Side-chain changes in an antibody Fv modelled against a schistosome glutathione S-transferase

The target is the N-terminal domain of the Schistosoma mansoni glutathione S-transferase class-mu 28 kDa isozyme: EHIKVIYFDGRGRAESIRMTLVAAGVDYEDERISFQDWPKIKPTIPGGRLPAVKVTDDHGHVKWMLESLAIARYMAKKHHMMG

The starting Fv comprises heavy-chain (HC) and light-chain (LC) variable domains: VH: QVQLVQSGAEVKKPGASVKVSCKASGYTSTSSVFHWVRQAPGQGLEWMGRIIPSSGGTKYAPRLQDRVTMTRDTSTSTVYMELSSLRSEDTAVYYCARFDFRPPTPAFYWGQGTTVTVSS VL: DVVMTQSPLSLPVTLGQPASISCKSSQSSEEEVIYYPVNWFQQRPGQSPRRLIYETALRASGVPDRFSGSGSGTDFTLKISRVEAEDVGVYYCMQMQENSDTFGQGTRLEIK

Computed backbone of the complex, before any changes:
Amino acid sequence: EHIKVIYFDGRGRAESIRMTLVAAGVDYEDERISFQDWPKIKPTIPGGRLPAVKVTDDHGHVKWMLESLAIARYMAKKHHMMG
Amino acid sequence: QVQLVQSGAEVKKPGASVKVSCKASGYTSTSSVFHWVRQAPGQGLEWMGRIIPSSGGTKYAPRLQDRVTMTRDTSTSTVYMELSSLRSEDTAVYYCARFDFRPPTPAFYWGQGTTVTVSS
Amino acid sequence: DVVMTQSPLSLPVTLGQPASISCKSSQSSEEEVIYYPVNWFQQRPGQSPRRLIYETALRASGVPDRFSGSGSGTDFTLKISRVEAEDVGVYYCMQMQENSDTFGQGTRLEIK
Repeated sequence: EHIKVIYFDGRGRAESIRMTLVAAGVDYEDERISFQDWPKIKPTIPGGRLPAVKVTDDHGHVKWMLESLAIARYMAKKHHMMG
Repeated sequence: QVQLVQSGAEVKKPGASVKVSCKASGYTSTSSVFHWVRQAPGQGLEWMGRIIPSSGGTKYAPRLQDRVTMTRDTSTSTVYMELSSLRSEDTAVYYCARFDFRPPTPAFYWGQGTTVTVSS
Repeated sequence: DVVMTQSPLSLPVTLGQPASISCKSSQSSEEEVIYYPVNWFQQRPGQSPRRLIYETALRASGVPDRFSGSGSGTDFTLKISRVEAEDVGVYYCMQMQENSDTFGQGTRLEIK
């Protein structure tokens, strides 16, 4: 499974997502988008907003998560972090 | 360039089985999935299932899961789809398709199709 | 199971005019903030399908820039900015989810 975090170059709202993944011990790719490149990339991002998280499984299936809450639910389910 | 070559056309009677092969050549990717898709005459595409050649792992469409088996032979770069208990409504063109999903460029290749005719 | 619903099923278009094809997934993910992308395939008469669009909006290699894809939530669109004679065929959307891979019914594009 491959996890990619996509945001503008900087800390902002993506920083809480990055820290959540680090705290869970989850590896991820950190992709930083310039404002110059954003109009070209925006149509490929569901919802047209950043931050976004792209998850690709071992079968090539892709899903996107938009927002730290979705990431927290995903991580809890995957790692049985909820009691 | 990846090429997918499928086995030839088949004519079968109801109740028989058919096994279609799909041989890949010219590929280099280790991250690939083979899909099987069929198309009845005048109809749209129907996903049948997929197989991961590296592990042999399979997933089948629920409507077909009791009759379809997918296998692979890594030494010949070939995947197989076998459909049992054939019925006339299984008459279709059967396609294999290979999805290479690793960067730099994901690609989706289709075989030429194999016509299977089921008639008494 | 996920159902992909295309509209229209038949699309007569005048050469040089735009065409638009809709595809709707029966699975909503907006309230759950999980989104699945769509592929678009073209099948010309007598040929195997080929992929036009992957990941909702990215053109596959060799696909002319008159083809574009977009989508939001469960609603997806394939557009052809100027239809050419070689565009005749059937167009399919496909969504790959964790437990379900599904094609739409197809849209037959014809020159009128």

Numbering is sequential along each chain, and residues without an HC or LC label belong to the target. All structures are computed, and each outcome reflects how a predicted interface scores, not a measurement.

The site centres on a turn at D58, H59 and G60 and the strand that follows. HC gathers around the turn, while LC follows the strand from H61 to W64, forms salt bridges with K54 and K63, and reaches helical residues P43, T44 and A70. Each step mutates the reference, the best design so far.

Step 1 introduces LC I34L/E98D. Both original residues lie against K63, and the glutamate also forms a salt bridge with it. Predicted binding is essentially unchanged, so the starting design remains the reference. The leucine additionally touches M65, while the shorter aspartate keeps the salt bridge but loses the packing.

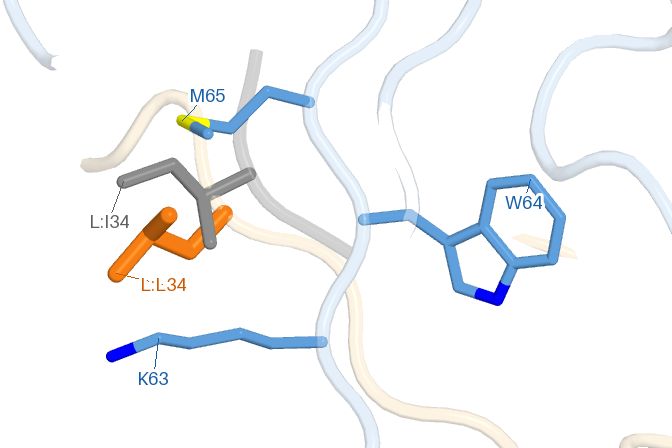
LC I34L beside K63, W64 and M65, with the old side chain gray, the new one orange and target residues blue. These views use one predicted model apiece and draw its polar contacts as dashes; the discussion ignores those that don't recur across predictions.

In step 2, HC R50Y replaces an arginine that rests against H59 and hydrogen-bonds to it. The calculation has no real preference, and the mutation is dropped. Tyrosine reproduces both interactions and also reaches H61, apparently an equivalent arrangement.

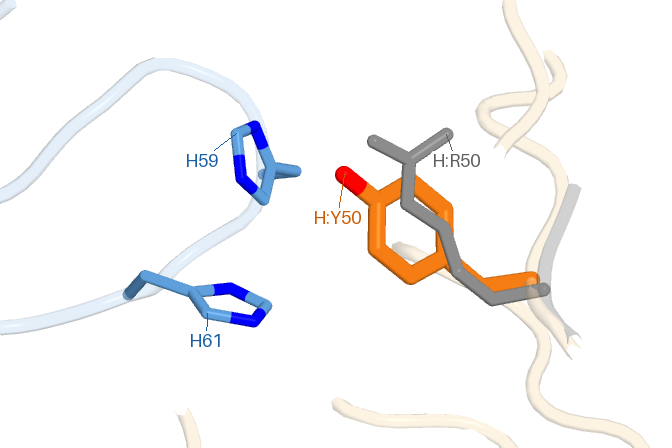
HC R50Y with H59 and H61.

Step 3, LC A57V/Q97L, alters an alanine touching P43 and T44 and a glutamine whose backbone hydrogen-bonds to H61. The variant scores about level with the reference, which stands. Both positions keep their contacts, as is reasonable for a bond made through the main chain. Nearby, CDR-L1 gains contact with M65, E67 and Y74 but leaves P46.

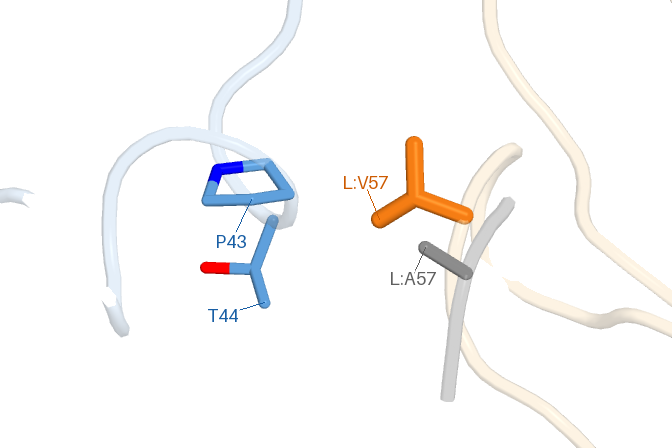
LC A57V beside P43 and T44.

Step 4 makes LC V33F/Y35F in CDR-L1. The valine touches only A70, while the tyrosine lies against P46 and L66 and shares a backbone hydrogen bond with W64. The pair is predicted to improve binding and enters the reference. LC F33 spreads across M65, E67, A70, I71 and Y74 and adds a backbone hydrogen bond with L66, whereas LC F35 repeats the tyrosine's contacts. A larger hydrophobic group covering the helix is a plausible cause, although this step does not separate the mutations.

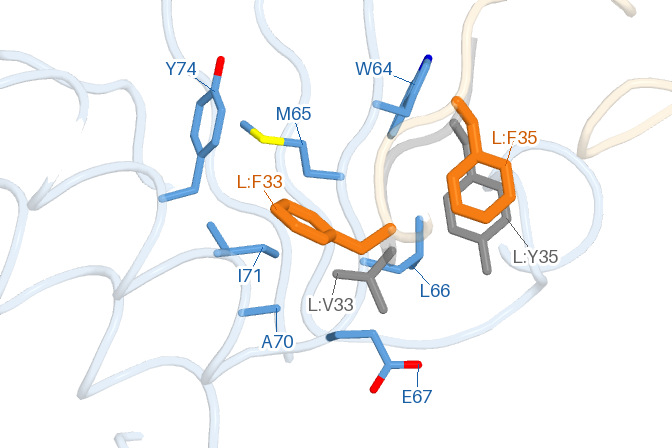
LC V33F/Y35F with W64 through E67, A70, I71 and Y74.

In step 5, HC R50L replaces the CDR-H2 arginine, which now touches H59 without a hydrogen bond. The variant is expected to be a stronger binder and becomes the reference. Leucine maintains the H59 contact, and HC F101 gains T56. Since tyrosine made no difference in the earlier background, a compact nonpolar side chain may suit this spot best, perhaps by avoiding partial burial of a charged or polar group.

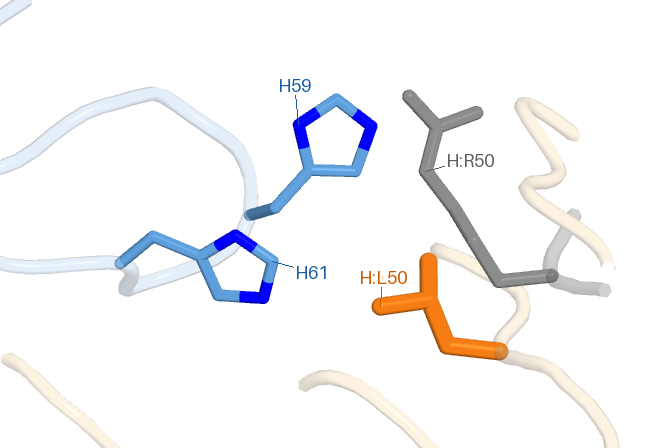
HC R50L near H59 and H61.

Step 6 combines HC L50R, at the leucine against H59, with LC F35Y, at the phenylalanine contacting P46, W64 and L66. The combination is probably inferior by the score and is set aside. Arginine hydrogen-bonds to H59 and tyrosine preserves the existing contacts, but HC F101 loses H59 and LC F33 loses I71. Undoing step 5 could account for the apparent decline.

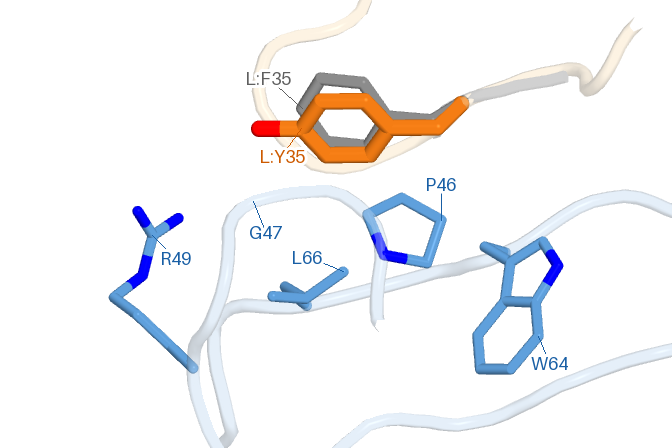
LC F35Y among P46, G47, R49, W64 and L66.

Step 7 pairs HC S29F, at a serine with no stable target contact, with LC Q97L, at the glutamine bonded to H61. Expected affinity hardly moves, and neither is kept. The phenylalanine finds no steady partner and the backbone bond persists, while LC E98 loses its K63 salt bridge and approaches the like-charged D57.

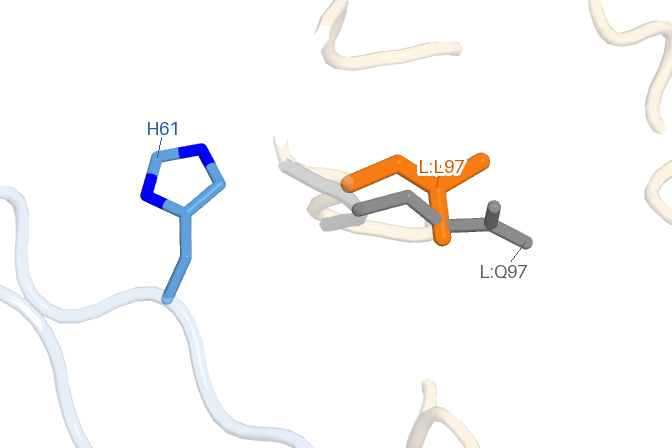
LC Q97L beside H61.

Step 8 joins HC I52Y, where isoleucine touches D58 and H59, to LC F35Y, at the contact with P46, W64 and L66. The calculation slightly disfavors this variant, leaving the reference in place. The contacts at LC position 35 survive, but HC Y52 holds only H59, which HC V33 and HC L50 both lose, and HC F99 leaves G60. The larger ring may displace its neighbours from the turn.

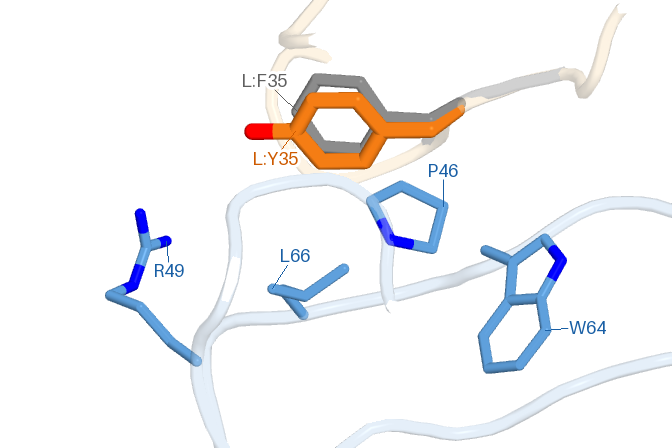
LC F35Y with P46, R49, W64 and L66.

In step 9, HC V33Q and LC M96W replace residues lying against H59 and H61, respectively. Together they are expected to reduce affinity and are discarded. Glutamine hydrogen-bonds to the H59 backbone and tryptophan still meets H61, yet HC L50 loses H59, HC F101 loses T56 and LC F35 loses P46. Added bulk at either position may cost more in surrounding packing than the new bond returns.

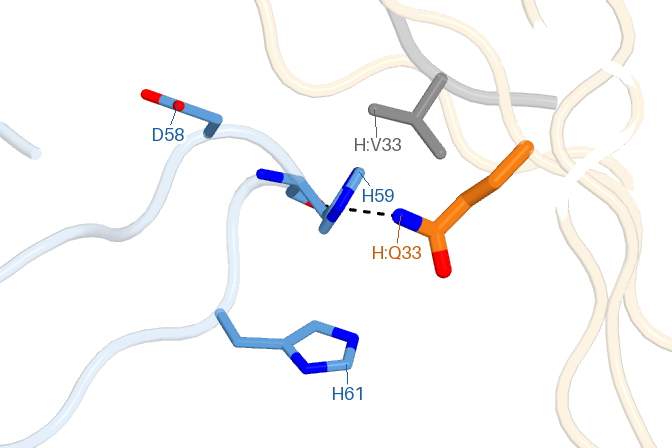
HC V33Q near D58, H59 and H61.

Step 10 makes HC V33T at the same valine beside H59. No appreciable change in binding is predicted, so valine stays. Threonine keeps the contact, presumably because it has nearly the same branched shape, and a new hydrogen bond from HC K59 to H61 brings no evident benefit.

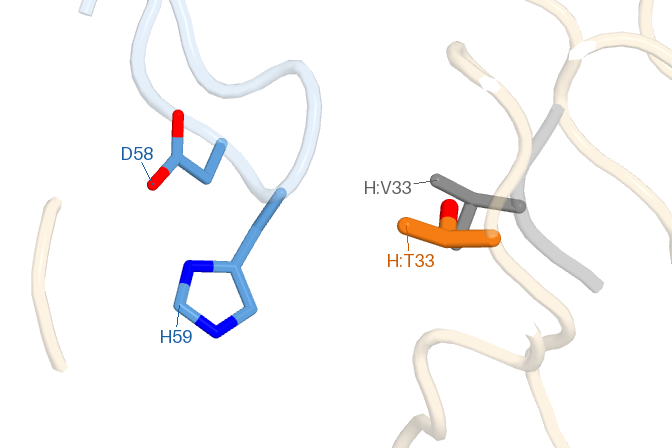
HC V33T beside D58 and H59.

Step 11 applies LC F35Y alone to the residue contacting P46, W64 and L66. The two designs are comparable by the score, and phenylalanine is retained. All contacts persist, so the hydroxyl seems immaterial. By inference, LC V33F drives the predicted gain in step 4, and the HC mutations are the likelier liabilities in steps 6 and 8.

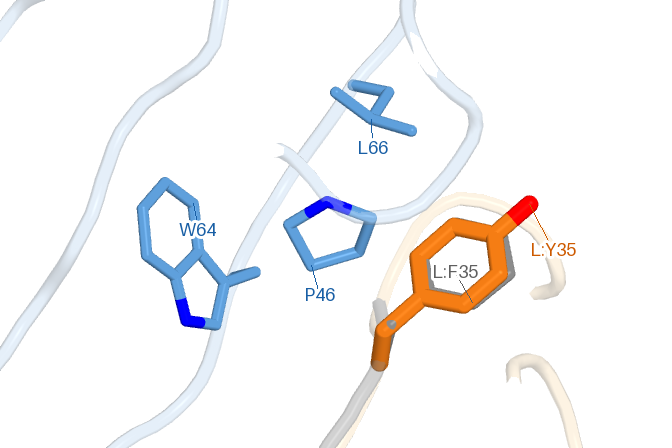
LC F35Y with P46, W64 and L66.

Step 12 introduces LC A57V/Q97L, where the alanine now only grazes P43 and the glutamine's backbone bonds to H61. The pair is favored by the calculation and joins the reference. Valine settles against T44 and the H61 bond remains. LC F35 and LC P37 both gain packing against W64, although LC F35 loses L66 and LC I34 loses M65. The same pair is neutral in step 3, so its value appears to depend on the mutations adopted since, though neither member can be credited alone.

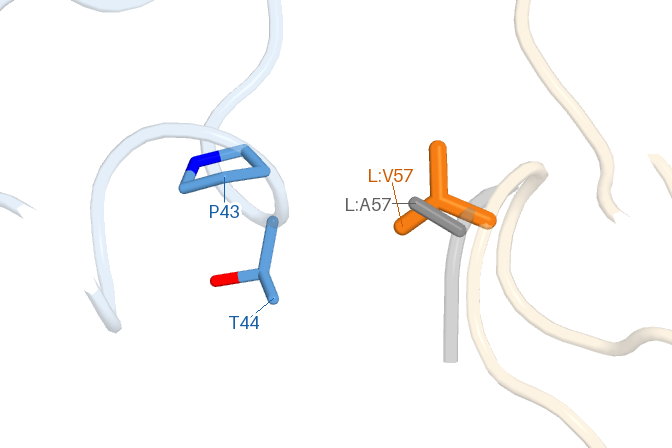
LC A57V next to P43 and T44.

Step 13, HC S29F/T105I, changes residues in CDR-H1 and CDR-H3 that lack persistent target contacts. Predicted binding stays much the same, and the reference is unchanged. Neither replacement engages the target, which probably explains why the added hydrophobic surface achieves nothing.

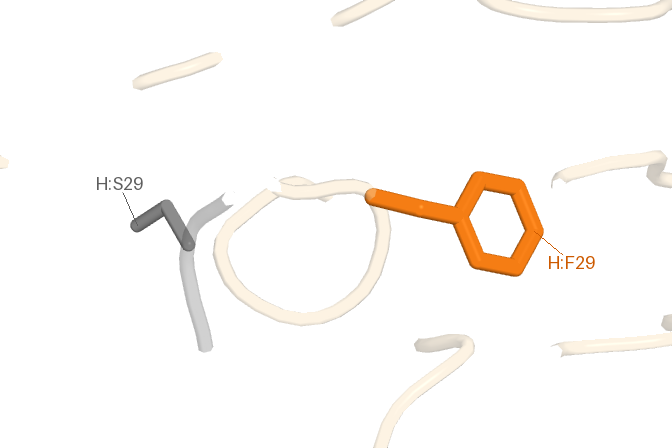
HC S29F, with the old binder laid onto the new pose and no target residue near enough to draw.

Step 14 combines HC F101L with LC P37F. The phenylalanine covers T56, H59 and G60, and the proline sits against V62 and W64. The variant is expected to be a far weaker binder and is rejected. Leucine merely brushes T56, D57, D58 and G60, while LC F37 keeps the proline's partners and adds P46. LC M96 also loses H61. Loss of the broad ring over the turn, loss of proline's restraint on CDR-L1, or both may be responsible.

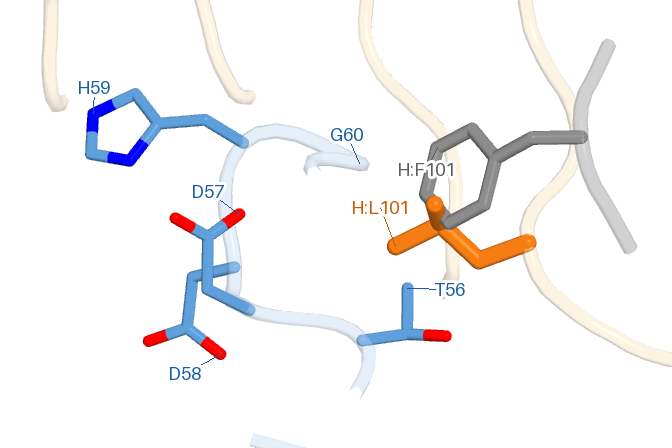
HC F101L with T56, D57, D58, H59 and G60.

Step 15, LC P37V/M96I, replaces the proline against V62 and W64 and the methionine against H61. It is predicted to impair binding severely, and the reference stands. Valine retains only V62, and although isoleucine still touches H61, the LC D101 hydrogen bond to H61 and the LC E98 salt bridge to K63 disappear. The beta-branched replacements may distort the LC loops along the strand. Both large losses involve removing LC P37, which implicates the proline without isolating it.

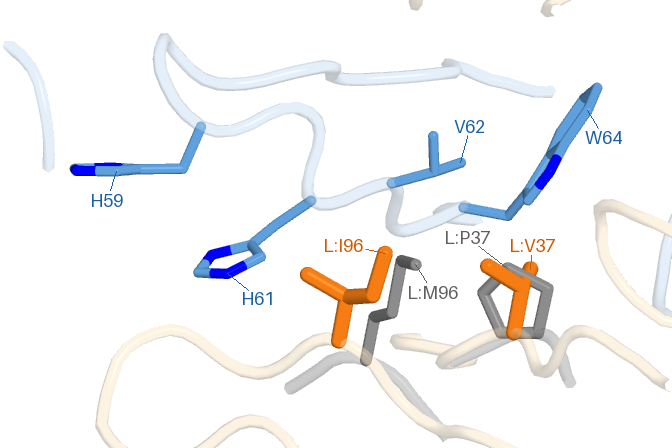
LC P37V/M96I with H59, H61, V62 and W64.

The best design overall is that of step 12, carrying HC R50L and LC V33F/Y35F/A57V/Q97L: VH: QVQLVQSGAEVKKPGASVKVSCKASGYTSTSSVFHWVRQAPGQGLEWMGLIIPSSGGTKYAPRLQDRVTMTRDTSTSTVYMELSSLRSEDTAVYYCARFDFRPPTPAFYWGQGTTVTVSS VL: DVVMTQSPLSLPVTLGQPASISCKSSQSSEEEFIFYPVNWFQQRPGQSPRRLIYETVLRASGVPDRFSGSGSGTDFTLKISRVEAEDVGVYYCMQMLENSDTFGQGTRLEIK

It is far superior to the start by the score, and its interface is predicted with moderate confidence.

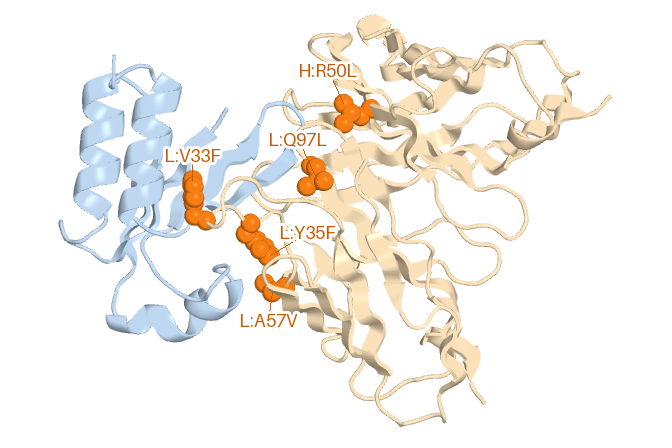
The final complex, with the target pale blue, the binder pale orange and side chains that differ from the start as orange spheres.

The predictions favor a binder that encloses the H59 turn, follows the adjoining strand and covers the helix from A70 to Y74. Around the turn, they favor leucine at HC 50 and accept valine or threonine at HC 33, with HC I52, HC F99 and HC F101 completing the packing. On the helix, they point to a large aromatic side chain at LC 33. Along the strand, the preferred design has backbone bonds to H61, W64 and L66, either phenylalanine or tyrosine at LC 35, and acidic LC E55 and LC E98 opposite K54 and K63. LC V57, beside T44, and LC L97 are favored as a pair only in the later background.

Hydrophobic additions away from the interface offer no predicted benefit. Although the evidence comes from paired mutations, the calculations argue against enlarging HC V33 or HC I52, shrinking HC F101, or replacing LC P37 or LC M96.